A binder for this site on the AP complex subunit sigma from Mucorales faced a mixed chemical problem: it had to cover exposed leucine, valine and phenylalanine side chains while accommodating both the acidic and the basic residues around them. All structures and binding outcomes described here were computed from models of the complex, not measured.

Target sequence: MIHFVLIVNRRCQTRFSRYYNDNEITKQKSGFELEIARKTVIRKPGQCLFFKHGKYTIVYRIYASLYFVVGCDEQENEFGILESIQAWVEAMDCYFEKVTELDLVFNLEKVHMIMDEIVLKGSLAETNQERVLAPIYALTDA

Starting minibinder, 66 residues: SRSPAERLQEAKDTLENQAEIANDLKARGELSPRQQEIVIRIIMRYARAHGVDEAIRAALLRRLRQ

Here is the predicted structure of the unmutated complex.
């Protein structure tokens, strides 16, 4: 199961967060997110894109100076989670052309709609870029 | 599908993140006064659309306009 997704910057600041399970994380989110961000941003190019943090497997990808991060349990396949992050990054890239922190603010609802198409209730819902973006484009064309 | 309480908490977390981004961009000189007002309107519209109560919305607006 996917338990959470994050976007963090190189200064370890959270720019997007979504939690898919009611758990103790919600009591101290900023400390939890900061620990994950610190562990993620210090990793070097070529290092493994997943690592353990407590009971979670952390899987991440760097895109446009932002870290796209997923926390999952041990029932998930890390390579499948990497594919989901790739789909997330590709959808963001297709819609925004090199997403920036400014885009996250000006296009708040579109960022969340893209994520909700890819992950539903902590399960992978869709990874096809055209299917992910179709609902977002339908709203903007209406 | 997420419960109403879960959706509300996610909206609150989103608003916290958005306020931090907006204020950081402002502090770095990357938002014009016009862009700041547009961003505030977007954030406040999101808060209303997701049923965030008036007290939280008022505090959020004050935070964004500092």
């Amino acid at each position: 199961m996917i338990h959470f997704v994050l976007i963090v910057n190189r200064r370890c600041q959270t720019r997007f967060s979504r939690y898919y399970n009611d758990n103790e994380i919600t009591k101290q989110k900023s400390g939890f997110e900061l620990e994950i961000a610190r562990k993620t941003v210090i990793r070097k190019p070529g290092q493994c894109l997943f690592f353990k943090h407590g009971k979670y497997t952390i899987v991440y990808r760097i895109y446009a100076s932002l870290y796209f991060v997923v926390g999952c349990d041990e029932q998930e396949n890390e390579f499948g989670i990497l594919e989901s992050i790739q789909a997330w990054v590709e959808a963001m890239d297709c819609y925004f052309e090199k997403v920036t922190e400014l885009d996250l603010v000006f296009n708040l609802e579109k960022v969340h709609m893209i994520m909700d198409e890819i992950v539903l209730k902590g399960s992978l819902a869709e990874t096809n870029q055209e299917r992910v973006l179709a609902p977002i484009y339908a709203l903007t064309d209406a | 599908s997420r419960s109403p309480a879960e959706r509300l908490q996610e909206a609150k977390d989103t608003l916290e993140n958005q306020a931090e981004i907006a204020n950081d961009l402002k502090a770095r000189g990357e938002l014009s006064p016009r862009q700041q007002e547009i961003v505030i309107r977007i954030i406040m519209r999101y808060a209303r659309a997701h049923g965030v109560d008036e007290a939280i919305r008022a505090a959020l607006l004050r935070r964004l306009r500092q």

In the starting model, the binder's first helix ran along the target's strand residues Arg15, Ser17 and Arg18, while its second helix covered the target's Val105 and Phe106. Each variant was made from, and compared with, the best design at that point, called the baseline.

Bearing S1A and I42Q, the binder was predicted to bind less strongly. Its Ser1 had only grazed the target's Lys121, whereas Ile42, in the second helix, had rested against the target's Phe106. A polar amide probably made a poorer partner for that ring, but the variant could not be placed reliably and the two edits were not separated.

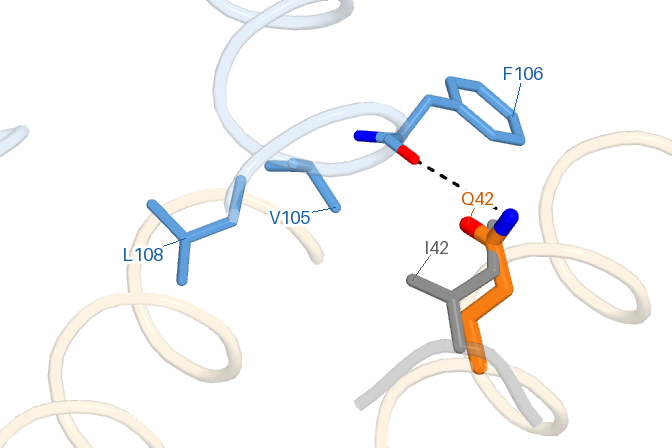
I42Q near target Val105, Phe106 and Leu108, with the old side chain in gray, the new one in orange and target residues in blue. Each close-up shows one of several predicted models, with close polar atoms joined by dashes; only those that persist from model to model count as bonds in the text.

Under N17Q, the predicted affinity hardly moved, and the baseline stayed. In the first helix, Asn17 had hydrogen-bonded to the target's Ser17. The longer glutamine kept that bond and also reached the backbone of target Ser17 and the neighbouring Phe16. Meanwhile the binder's Gln18 lost its hydrogen bond to the backbone of target Leu104, which may have cancelled the gain.

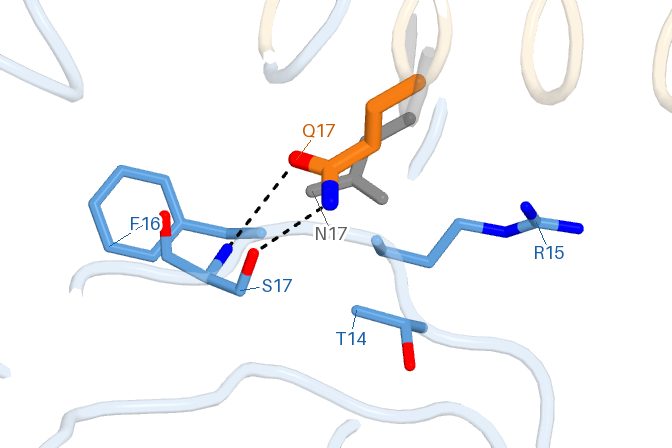
N17Q beside target Thr14, Arg15, Phe16 and Ser17.

I42M and Y46K, applied together, yielded a looser predicted binder. These second-helix positions had covered target Phe106 with isoleucine, and target Leu108 and Glu109 with tyrosine. Lysine could in principle pair with Glu109, but no dependable arrangement emerged. Trading two fairly rigid side chains for flexible ones may have weakened the packing.

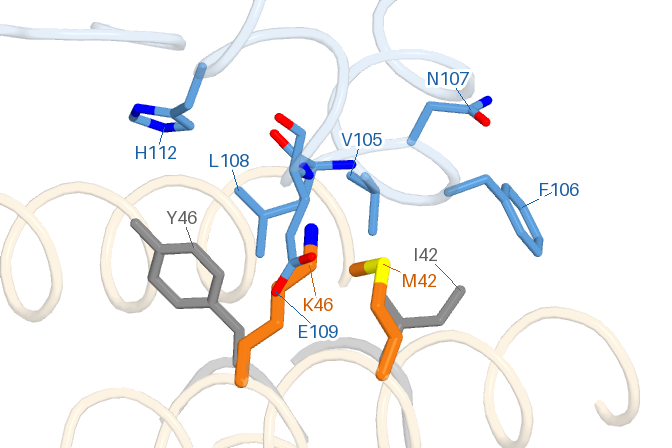
Y46K and I42M overlaid on the baseline pose, near target Phe106, Leu108 and Glu109.

Against the baseline, R2P, D24E and V39Y came out far worse in the prediction, with no settled binding mode. The binder's Arg2 had sat near the like-charged target Arg18, its Asp24 had formed salt bridges with target Arg11 and Arg15, and its Val39 had touched target Val105 and Phe106. The longer acid may have misaligned the bridges, or tyrosine may have crowded the hydrophobic patch.

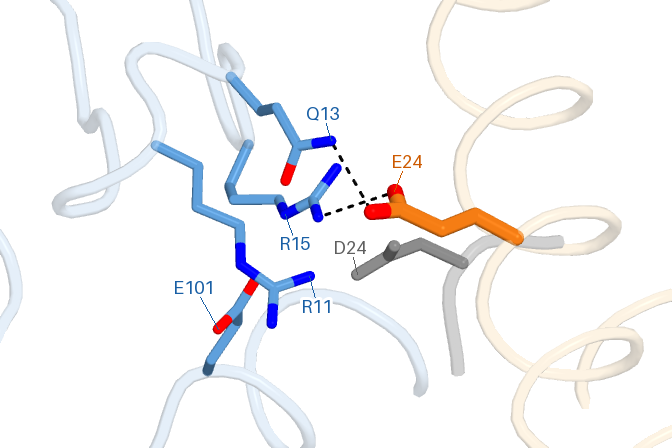
D24E among target Arg11, Gln13, Arg15 and Glu101.

The pair R2K and D24Y sharply impaired predicted binding and left the binder's position uncertain. Lysine preserved the positive charge that had lain near target Arg18, while tyrosine removed the first-helix carboxylate serving target Arg11 and Arg15. Losing those salt bridges seemed the likelier cause, even though Asp24 had also been close to the acidic target Glu101.

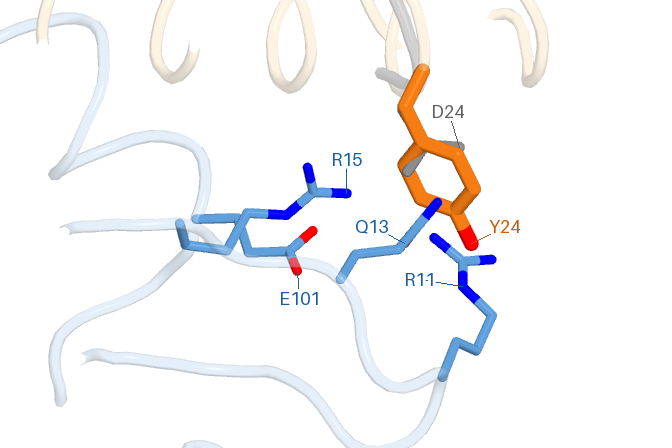
D24Y overlaid on the baseline pose, near target Arg11, Arg15 and Glu101.

The variant with S1Q, R2E and I21Y looked like a far worse binder in the models, which found no convincing fit. Glutamate at position 2 might have been expected to relieve repulsion from target Arg18, and Ser1 had been peripheral. Ile21, however, had nestled among target Arg15, Glu101 and Val105, where the first helix plausibly had no room for a tyrosine.

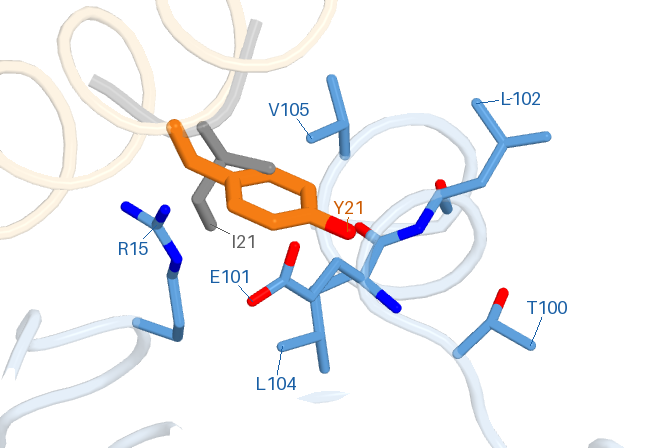
I21Y overlaid on the baseline pose, near target Arg15, Glu101 and Val105.

With N17F alone, the binder was predicted to hold the target less strongly. Phenylalanine could not supply the hydrogen bond that asparagine had made to target Ser17. No reliable pose showed where the ring went, but the result suggested that this part of the target's strand preferred a polar partner.

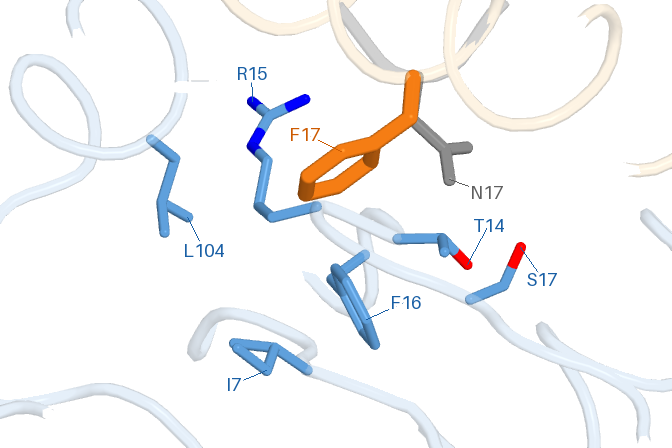
N17F overlaid on the baseline pose, near target Thr14, Arg15, Phe16 and Ser17.

Under T14V, N17R and E37A, predicted affinity rose steeply, and all three edits entered the baseline. The binder's Arg17 kept the hydrogen bond to target Ser17, lay against target Thr14, Arg15 and Leu108, and added a salt bridge to target Glu33. Nearby, its Val14 still touched target Leu108 and His112 but gave up threonine's hydrogen bond to the histidine. Position 37, in the second helix, made no lasting contact before or after.

Elsewhere, the binder's Gln18 moved its hydrogen bond from the backbone of target Leu104 to that of Val105, its Asp24 lost the bridge to target Arg11, and its Tyr46 left target Leu108. Arginine's reach and charge offered the most natural explanation for the gain, although no variant isolated that edit.

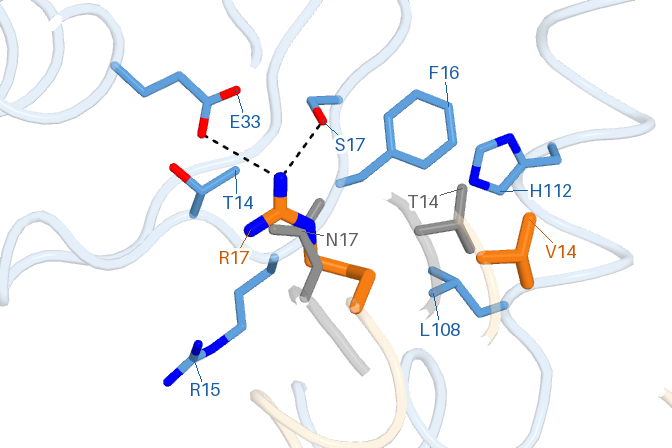
N17R and T14V with target Arg15, Ser17, Glu33, Leu108 and His112.

R2P and E30D, both in binder loops, yielded a tighter predicted binder and were carried forward. Proline made no steady contact, but it removed the positive charge near target Arg18. Glu30 had lain near target Glu101, whereas the shorter aspartate merely brushed target Leu102. Either edit may therefore have eased repulsion. R2P had also been part of a far worse variant, a reminder that a combined result says little about each member.

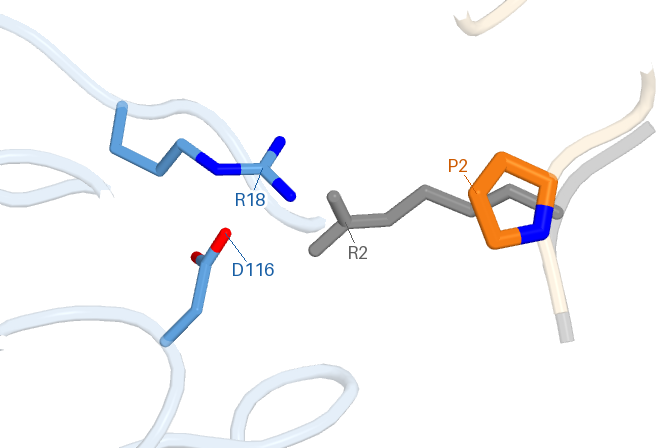
R2P near target Arg18 and Asp116.

Set against this baseline, L25M was predicted to be better, and it was kept. In the first helix, Leu25 had contacted target Glu101 and Leu102; methionine instead met target Arg15 and Val105, and the binder shifted on the surface. Its Pro2 now reached target Leu120 and Lys121, and its Glu6 formed a salt bridge with that lysine. In exchange, its Val14 left target Leu108 and its Arg17 left target Thr14 and Arg15. The flexible, unbranched side chain may have allowed a better overall seating.

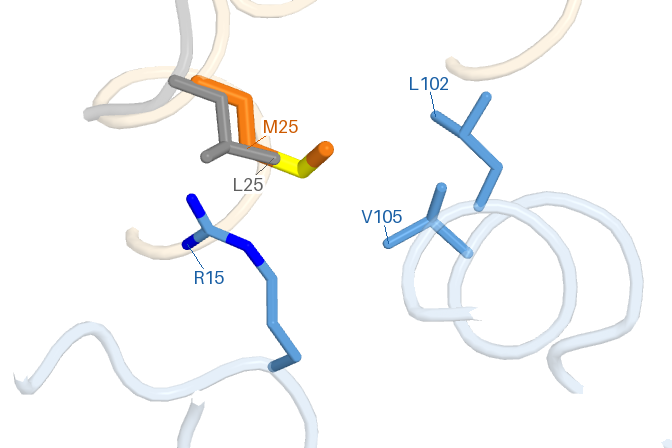
L25M with the earlier binder overlaid on the new pose, near target Arg15, Leu102 and Val105.

The single edit Q18A severely impaired predicted binding, and no trustworthy pose remained. In the baseline, the first-helix Gln18 had leaned on target Leu108. Trimming it to a methyl group probably left a gap, though that contact alone did not explain so large a loss.

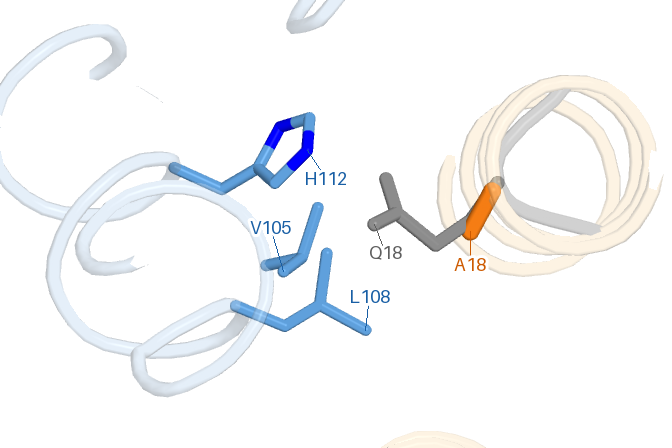
Q18A overlaid on the baseline pose, near target Val105, Leu108 and His112.

The R17F, M25L and I42K variant looked far weaker in the models and could not be positioned with confidence. It removed the salt bridge to target Glu33, reversed the methionine edit beside target Arg15 and Val105, and put a charge where isoleucine had met target Phe106. Each change was a plausible liability given the earlier variants, but their shares remained unknown.

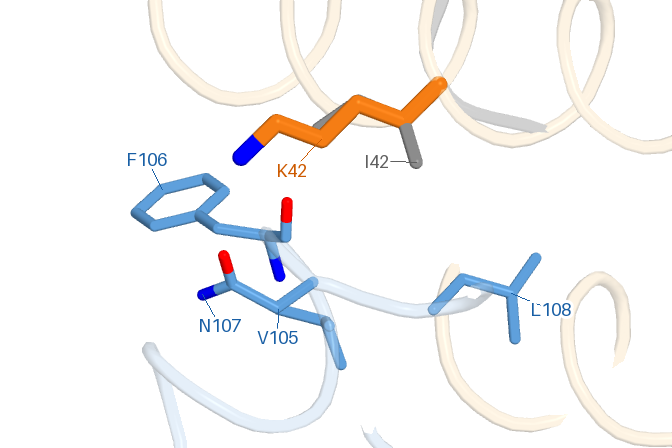
I42K overlaid on the baseline pose, near target Val105, Phe106 and Leu108.

Bearing D30N, the binder was predicted to bind much less strongly, with no well-defined placement. In the shifted baseline, its loop residue Asp30 had formed salt bridges with target Arg11 and Arg15. Because asparagine has nearly the same size and shape but no charge, this single edit pointed to the negative charge as the feature that mattered.

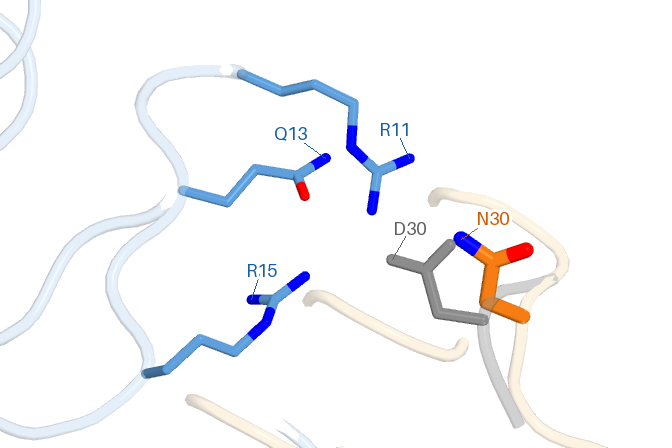
D30N overlaid on the baseline pose, near target Arg11, Gln13 and Arg15.

Under D24Y and D30Q, computed affinity fell steeply and the pose became unreliable. Both binder aspartates had paired with target Arg15, and Asp30 with target Arg11 as well. Neutral replacements presumably left these arginines without a countercharge, consistent with D30N; the separate cost of D24Y could not be read from this pair.

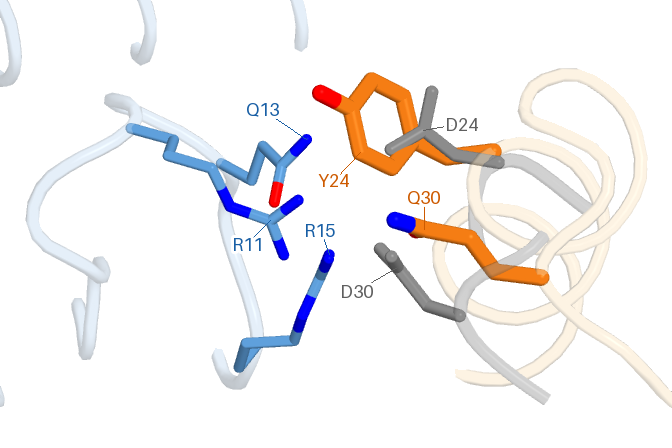
D30Q and D24Y overlaid on the baseline pose, near target Arg11, Gln13 and Arg15.

I42F, applied alone, yielded a far looser predicted binder. Ile42 had sat against target Phe106, and a second aromatic ring might have seemed a good partner, yet no credible complex formed in the models. Hydrophobicity was apparently not enough, and the larger, flat side chain may not have fitted the space.

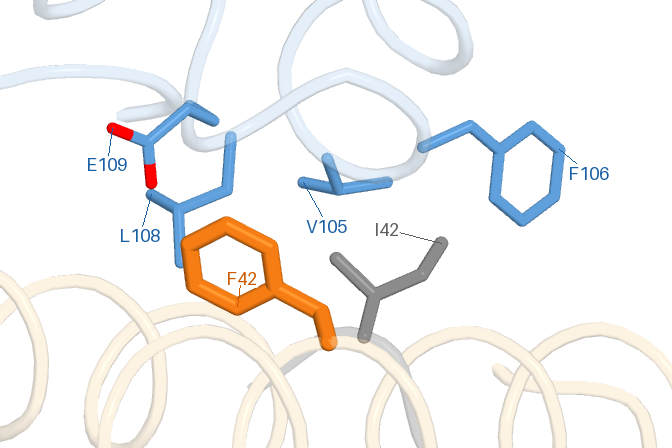
I42F overlaid on the baseline pose, near target Val105, Phe106, Leu108 and Glu109.

Compared with the baseline, I21E, M25Q and V39M were predicted to be far worse, leaving the binding mode unresolved. The binder's Ile21 had lain against target Thr14 and Arg15, its Met25 against target Arg15 and Val105, and its Val39 against target Val105 and Phe106. Two polar replacements and a longer side chain probably disrupted this packing, and any attraction between the new glutamate and target Arg15 did not compensate.

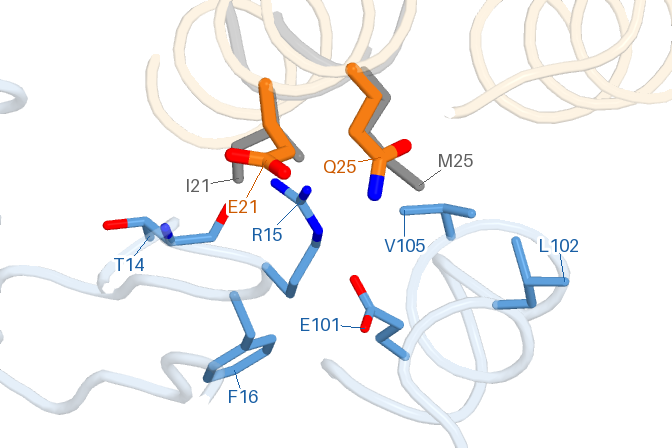
I21E and M25Q overlaid on the baseline pose, near target Thr14, Arg15 and Val105.

The best design overall was the baseline established by L25M. It carried R2P, T14V, N17R, L25M, E30D and E37A, had a confidently modelled interface, and was predicted to bind far better than the starting design.

Final sequence: SPSPAERLQEAKDVLERQAEIANDMKARGDLSPRQQAIVIRIIMRYARAHGVDEAIRAALLRRLRQ

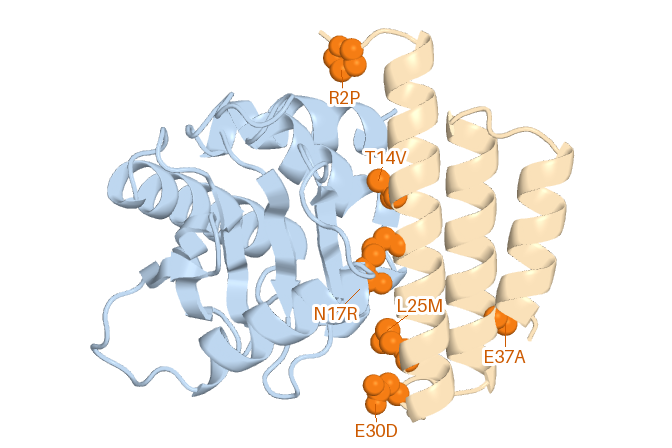
The final complex, with the target in pale blue, the binder in pale orange and side chains that differ from the start as orange spheres.

Taken together, the predictions favored a closely fitted nonpolar centre. The binder's Gln35, Ile38, Val39 and Ile42 surrounded target Phe106, its Ile21 and Met25 covered target Thr14, Arg15 and Val105, and its Gln18 and Tyr46 lay against target Leu108, with its His50 hydrogen-bonded to target Glu109. Single edits supported methionine over leucine at binder position 25, glutamine over alanine at 18, and isoleucine over phenylalanine at 42.

Around that centre, the predictions favored complementary charges: most clearly an aspartate at binder position 30 for target Arg11 and Arg15, and, on evidence from combined edits, an aspartate at 24 for target Arg15 and an arginine at 17 for target Glu33. They disfavored neutralizing binder position 30 or placing phenylalanine at 17 or 42. Less certainly, they also argued against tyrosine at 21, 24 or 39 and against polar or charged side chains at the packing positions 21, 25 and 42.